Designing a minibinder against a Cytophagales pyridoxamine 5'-phosphate oxidase

The target is a pyridoxamine 5'-phosphate oxidase from Cytophagales, or possibly one domain of it.

Target sequence: MKTEELNKGLNKVQELIDSIEVAMITSMEANGDHRSRPMQTQKLDADGCLWFLTTKTSHKTETLKEFPQVNVSYADKQNQSYLSLTGTASLTDDPEIKKELWNPIAKAWFPKGLEDPDLTILKVQIKDAEYWDSSSSKMVQAFEIAKALITGDTYEEGEHGKVTL

The binder is a helical miniprotein of 63 residues, starting from this sequence: VKSAEEILAEILREVLENLSPDHKSPYKIFKKIVKKIKDKGFSPEEEKKLLKLAIRAAFFKSW

A model of the two together, with the target as the first chain:
């Protein structure tokens, strides 16, 4: 994928994540079951990494070392926007990343602060992203409909895309 | 002056301190946060910001 096309795809992914924010993260358990949990997204960076703050005592964090392939999905029924990401999960305790992601909500959950022994970072390196977005902009939709009426072009409802890193 | 995020963090801390360990769930935490936001009498604009943050806060640690 050319750099311009990749950046456009990542910008769309970033837009959907900023609009929805809470992901469902699906991982495989030791018994072979796939389990999903909601998690607040802290950041998507330019390298296609998703960042989350979580706990070491979560049962799921132990199994991610053995089964690191995950799905991260976002859904917004009101805006008809959906995003499915495949990627590889890993954990890190890097103190500089903890400091970067730190916020007042994190402090409420981790009152011991950045040195809380249960605080850890979940990183997901995105491999593929697929999205469906009929709500990309109400103003854009209205403009595209008006443009189609003037030019005779067909208006395409929504947007579906896929990004591979 | 406190930001909406700082106000919500205080509300979340209150909810977590008073929640039974046996009955923790993100949904129960969310409902309690929403109730406290409604009871504190914020302006409609500030309440909207806080309610959006309530979902983010409640599902922060549900992993």

The site combines a helical stretch of the target, carrying P104, I105, A106, A108 and W109, with strand residues such as V22, P38, Q40 and L53 and the loop residue E21. The binder meets it with three helices and a C-terminal loop. All structures and outcomes here are model predictions, and none comes from an experiment.

Each step makes several replacements in the parent, the best design so far. Replacements and residues cited by position belong to the binder, and the residues they contact belong to the target.

The first step changes F to Y at position 59, in the third helix, and K to V at position 61, in the terminal loop. The phenylalanine rests on V22 and P38, and the lysine on T55 and W109. The modelled interface improves, and this design becomes the parent. The tyrosine keeps P38 and makes a backbone-to-backbone hydrogen bond with Q40, while the valine sits against T54, W109 and F110. A compact nonpolar group plausibly suits those aromatic rings better than lysine, though either replacement could be responsible.

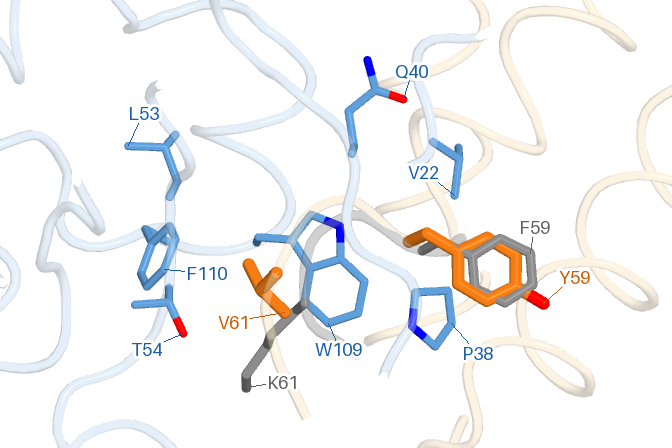
K to V at binder position 61 and F to Y at 59, near target P38, Q40, W109 and F110, with old side chains gray, new ones orange and target residues blue. Each close-up shows one of several predicted models, with close polar atoms joined by dashes; the text follows the consensus of the predictions, so the two can differ.

Next come E to K at position 6, L to E at 12, R to Y at 56 and A to S at 58. The glutamate touches P104, the leucine covers A108 and W109, the arginine lies along Q40 and forms a salt bridge with E21, and the alanine grazes W109. The result is a large predicted loss, with no reliable placement of the binder. Putting charge on a nonpolar patch and removing a salt bridge are both plausible causes.

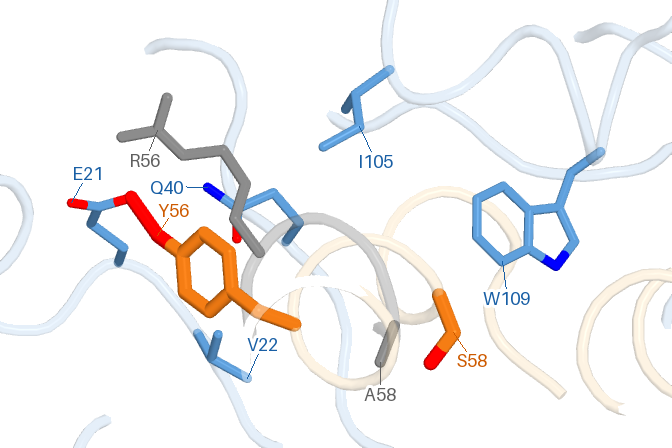
R to Y at binder position 56 and A to S at 58, with target E21, Q40 and W109.

The third step tries E to I at position 5, L to M at 16, R to Q at 56 and F to Q at 60. Position 5 contacts P104 and I105, 16 contacts W109, and 56 pairs with E21. The phenylalanine sits among Q42, L53, N103, I105, A106 and W109. This variant comes out far behind in the prediction and cannot be positioned with confidence. Glutamine probably fits poorly in the largely hydrophobic pocket around position 60, and at 56 it lacks the charge to complement E21.

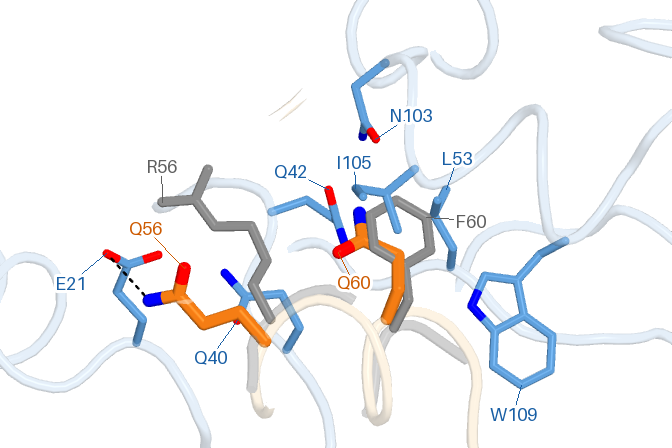
F to Q at binder position 60 and R to Q at 56, with target E21, L53, I105 and W109.

Step four changes E to A at position 6, which touches P104, and A to V at 57, which lies against I105 and hydrogen-bonds to W109 through its backbone. The pair is expected to hurt badly. Position 6 loses steady contact, while the valine retains both of alanine's interactions. The contacts explain little, although a branched side chain may crowd this close approach.

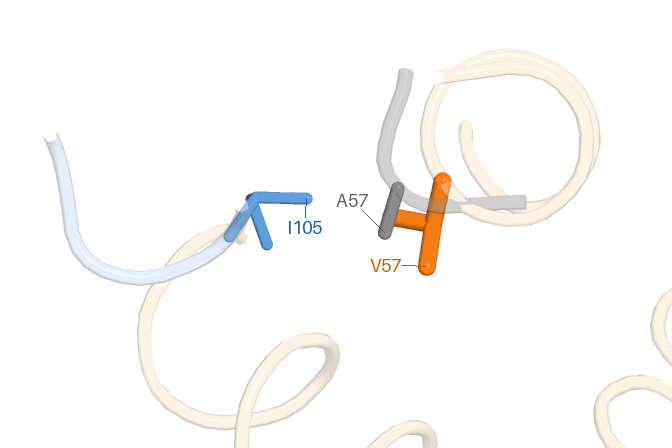
A to V at binder position 57, beside target I105.

Step five pairs L to R at position 12, over A108 and W109, with I to V at 29, a second-helix residue also touching W109. The combination is computed to be strongly unfavorable, and no dependable binding arrangement emerges. One replacement brings charge and the other removes a carbon, so both may weaken the nonpolar cover around the tryptophan.

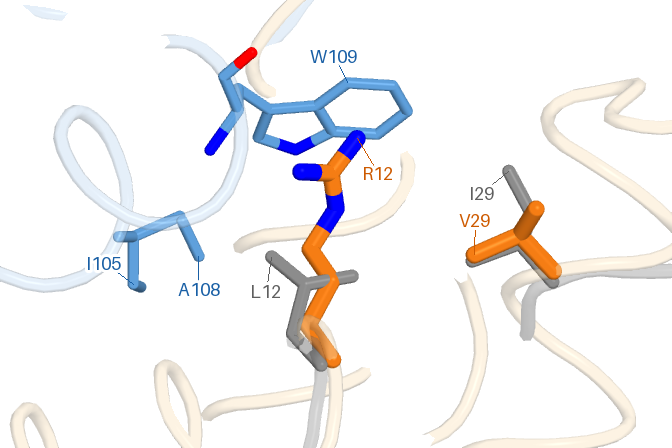
L to R at binder position 12 and I to V at 29, laid onto the parent's pose near target I105, A108 and W109.

Step six makes K to R at position 38, R to K at 56, F to M at 60 and S to G at 62. Position 38 has no steady contact, 56 pairs with E21, 60 occupies the pocket, and 62 brushes M39. The prediction is essentially unchanged, so the parent stays. Lysine preserves the salt bridge, and methionine keeps L53, I105, A106 and W109 while giving up Q42 and N103. Position 61 gains backbone hydrogen bonds to T54 and K60, but position 9 loses P104. Conserving charge and hydrophobic character seems sufficient to hold the interface.

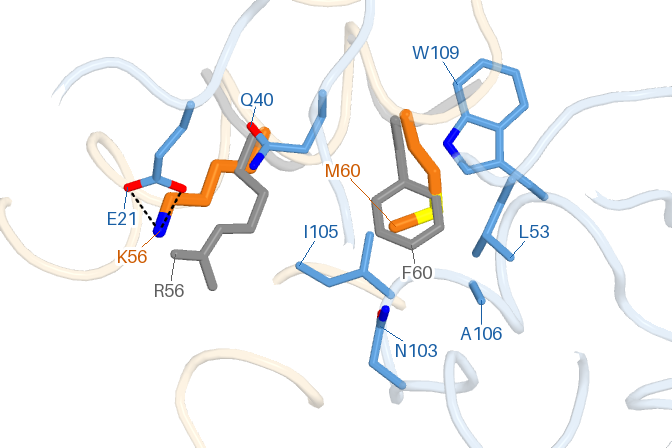
F to M at binder position 60 and R to K at 56, with target E21, L53, I105 and W109.

Step seven combines F to M at position 60, in the same pocket, with I to V at 55, which only skims V22. There is a predicted gain, and both replacements are carried forward. Methionine again contacts L53, I105, A106 and W109, and valine remains marginal to the interface. A flexible side chain may fit the pocket more comfortably than a ring, but the valine's contribution cannot be separated out.

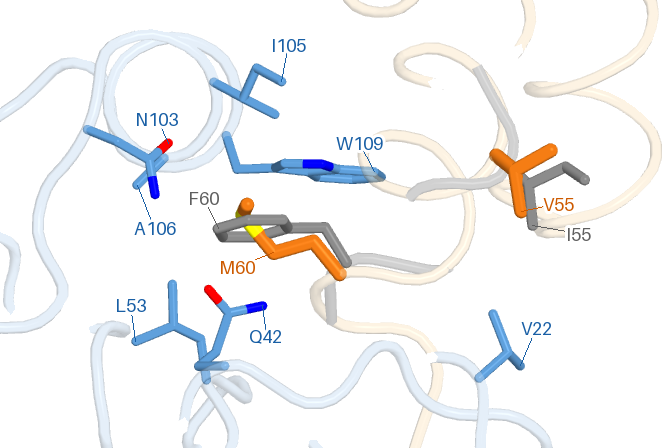
F to M at binder position 60 and I to V at 55, with target V22, L53, I105 and W109.

In step eight, the replacements are L to V at position 16, against W109, and M to D at 60, in the pocket. The modelled interface deteriorates sharply, leaving the binder's location uncertain. Burying aspartate would mean stripping water from a charge with no positive partner, which makes it the likelier culprit, though the shorter valine may contribute.

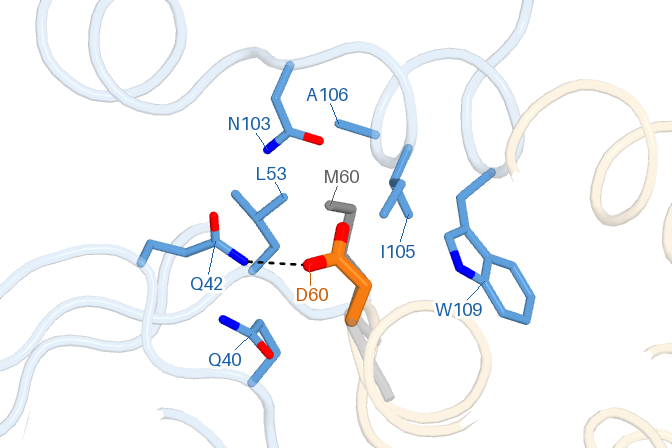
M to D at binder position 60, among target L53, I105, A106 and W109.

Step nine changes L to T at position 8, on I105, and S to G at 62, which hydrogen-bonds to the backbone of P38. The design comes out about level in the prediction and is not kept. Threonine still touches I105. Glycine loses the serine's bond, but position 61 gains backbone bonds to T54 and K60, and the tryptophan at 63 trades I25, R37 and M39 for W109. The loop appears to exchange one set of contacts for a comparable one.

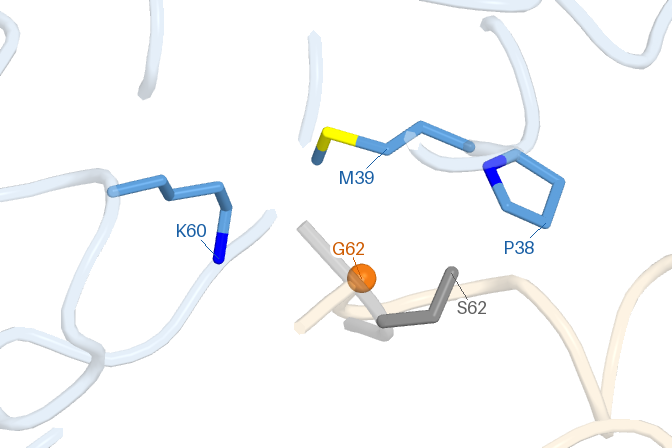
S to G at binder position 62, near target P38, M39 and K60.

The tenth step alters the first helix: L to Y at position 8, L to R at 12, R to Q at 13 and L to A at 16. The leucines cover I105, A108 and W109, and the arginine lightly touches A108. A large predicted loss follows, with no trustworthy model of the complex. Changing the size or charge of all these leucines probably disrupts the helix's nonpolar face.

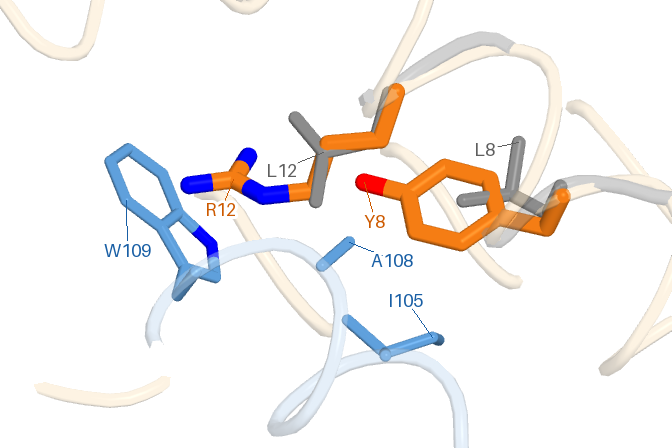
L to R at binder position 12 and L to Y at 8, laid onto the parent's pose near target I105, A108 and W109.

Step eleven tries L to E at position 16, on W109, and V to A at 55, at the edge of V22. These are expected to hurt considerably. Glutamate still reaches W109, alanine grazes V22 and Q40, position 59 gains M39, and position 9 loses P104. Touching a residue is not the same as suiting it, and a carboxylate is probably a poor neighbor for the tryptophan ring.

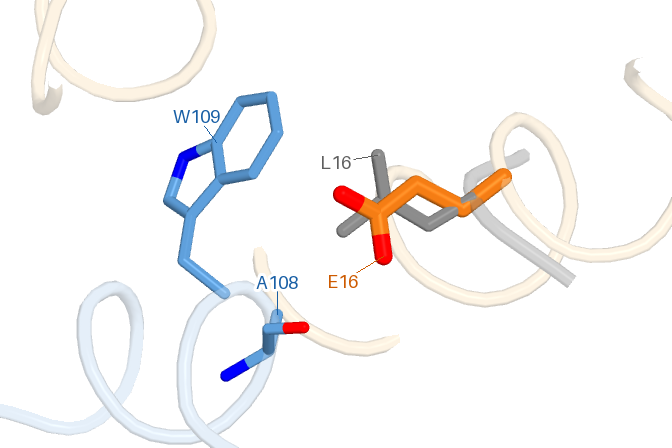
L to E at binder position 16, with target A108 and W109.

Step twelve makes L to Y at position 8, against I105, and R to K at 56, the partner of E21. The variant falls far behind in the prediction and has no well-defined binding position. Since lysine was tolerated in step six, suspicion falls on the tyrosine, which may be too bulky beside I105.

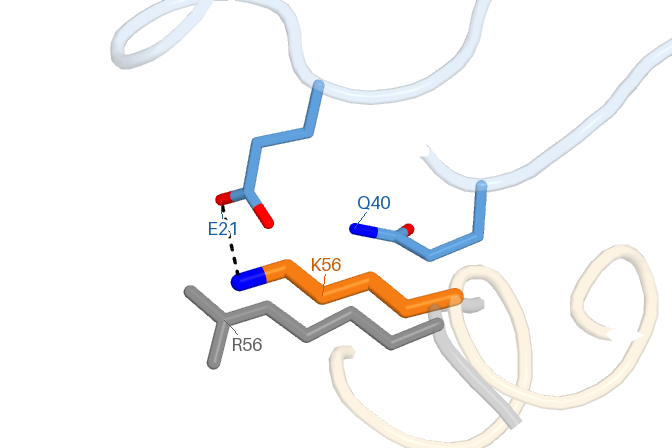
R to K at binder position 56, with target E21 and Q40.

Step thirteen changes L to N at position 8, again on I105, and Y to I at 59, which rests on P38 and shares a backbone bond with Q40. This is computed to be very unfavorable. Asparagine hardly reaches I105, although position 9 picks up that contact. Isoleucine touches V22, P38 and M39 but lacks the Q40 bond. Weaker packing at 8 and loss of the ring and bond at 59 could each matter.

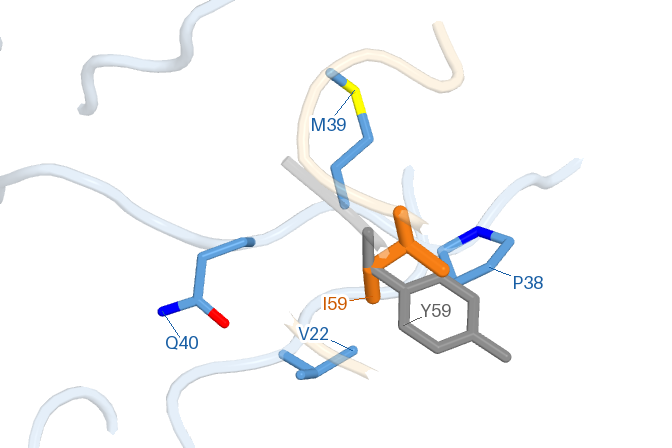
Y to I at binder position 59, with target V22, P38, M39 and Q40.

Step fourteen brings R to Y at position 13, which brushes A108, and A to K at 57, which contacts I105 and bonds to W109. The predicted loss is severe, and the binder cannot be placed reliably. Together with step four, this suggests little room at position 57, although neither step tests it alone.

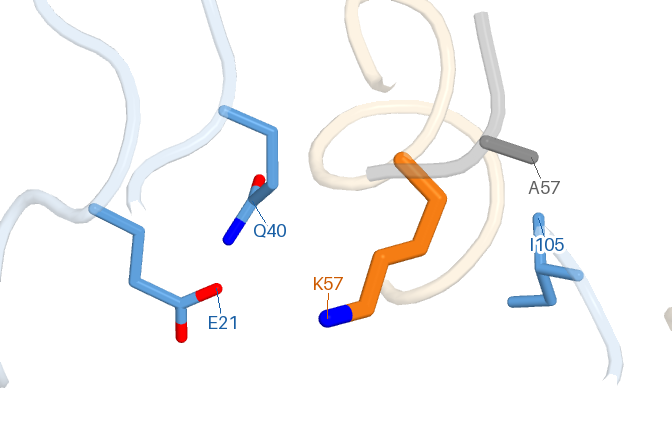
A to K at binder position 57, near target E21, Q40 and I105.

Step fifteen combines L to T at position 8, A to G at 57, S to G at 62 and W to Q at 63. The leucine and alanine touch I105, the alanine also bonds to W109, and the serine bonds to P38. The tryptophan spreads across I25, R37, M39, K60, L64 and L122. This design comes out ahead in the prediction and becomes the parent.

Threonine keeps I105, and glycine at 57 gives up I105 but keeps the W109 bond. The loop now makes backbone hydrogen bonds from position 61 to T54 and K60, from 62 to K60, and from 63 to R37. Position 16 gains A108, while 9 loses P104. Because the replacements at 8 and 62 were neutral together in step nine, the benefit probably involves 57, 63 or both. Smaller side chains may let the backbone settle closer to the target.

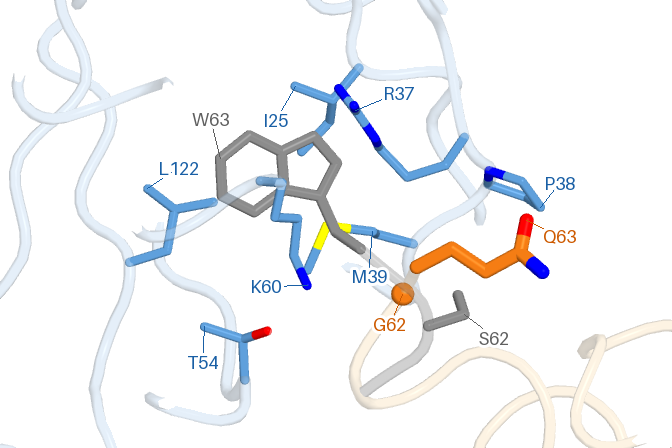
W to Q at binder position 63 and S to G at 62, with target R37, P38, M39, T54 and K60.

Step sixteen tries L to Y at position 12, over A108 and W109, and L to M at the binder's position 53, on I105. The modelled interface deteriorates greatly. Methionine retains I105, but tyrosine contacts I105 and A108 without W109, and position 13 loses its packing and hydrogen bond with A108. The larger ring may displace the first helix, a cost that new contacts at positions 5, 9 and 59 apparently cannot offset.

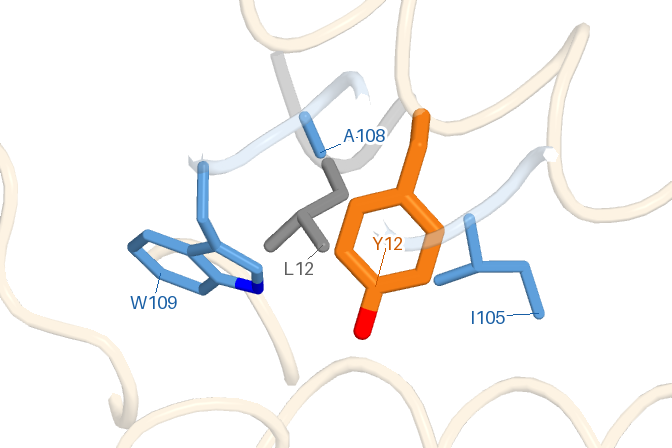
L to Y at binder position 12, with target I105, A108 and W109.

Step seventeen makes R to M at position 13, which hydrogen-bonds to the backbone of A108, and I to M at 29, on W109. The changes are expected to hurt substantially. The methionines still touch A108 and W109, respectively, but the hydrogen bond disappears and position 12 loses W109. Methionine cannot donate that bond, which may have helped hold the helix in place.

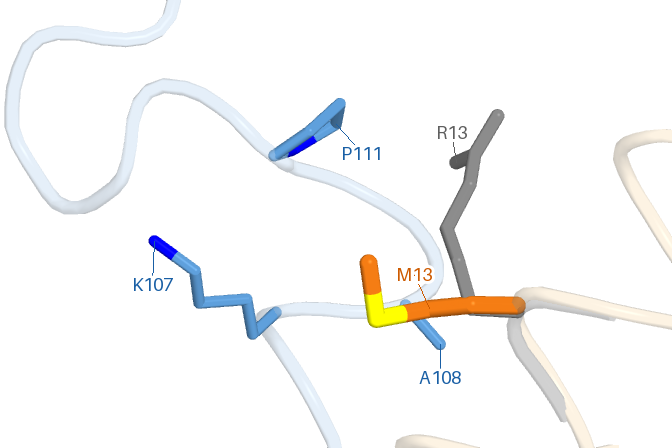
R to M at binder position 13, near target K107, A108 and P111.

Step eighteen changes A to L at position 9, against I105, and G to L at 62, whose backbone bonds to K60. The pair is computed to be highly unfavorable, with no convincing bound arrangement. Both add bulk where the chains approach closely, so crowding is a reasonable explanation.

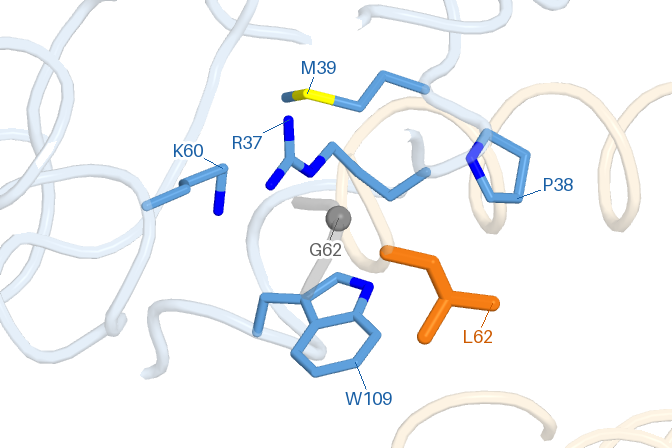
G to L at binder position 62, laid onto the parent's pose near target R37, P38, M39 and K60.

Step nineteen makes P to W at position 26, which grazes P38 from the second helix, and Y to F at 59, which contacts V22 and P38 and bonds to Q40. The outcome is a predicted loss, milder than the preceding one. Tryptophan reaches P38 and W109, phenylalanine keeps tyrosine's contacts and adds M39, and position 8 loses I105. The Q40 bond, being between backbones, needs no hydroxyl. The contacts do not clearly explain the setback.

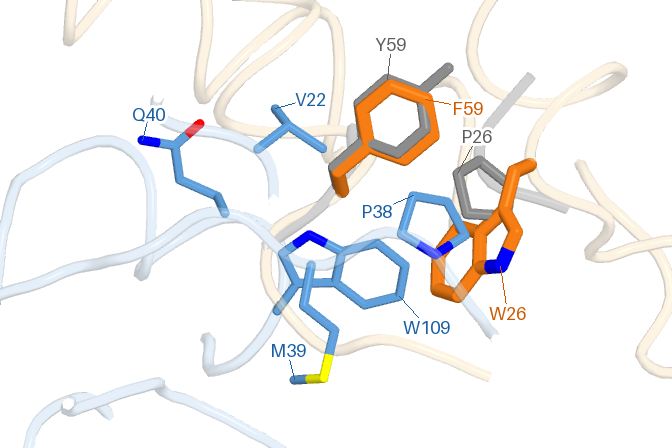
Y to F at binder position 59 and P to W at 26, with target V22, P38, Q40 and W109.

The best design overall is that of step fifteen, which also inherits the replacements of steps one and seven. It comes out far ahead of the start in the prediction, with a confidently modelled interface.

Final sequence: VKSAEEITAEILREVLENLSPDHKSPYKIFKKIVKKIKDKGFSPEEEKKLLKLAVRGAYMVGQ

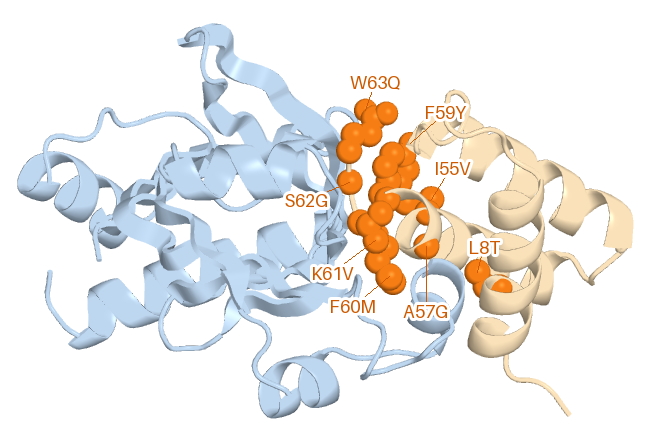
The whole final complex, with the target pale blue, the binder pale orange and side chains that differ from the start as orange spheres.

Although no replacement was tested alone, the predictions favor a close-fitting nonpolar surface around the target's I105, A108 and W109. On the binder, that means leucines at positions 12, 16 and 53, isoleucine at 29, valine at 61, and methionine or phenylalanine at 60, with methionine in the best design. Position 8 accepts leucine or threonine. Around this core, they favor arginine at 13 for the backbone of A108, a positive charge at 56 for E21, and tyrosine at 59 over P38. Small residues at 9, 57 and 62, with glutamine at 63, suit a close approach in which the binder's backbone bonds to R37, Q40, T54, K60 and W109.

The predictions argue against charge at positions 12 and 16, polar groups at 60, large rings at 8 and 12, and added bulk at 9, 57 and 62. They favor side chains that match the space and chemistry available over those that merely add contacts.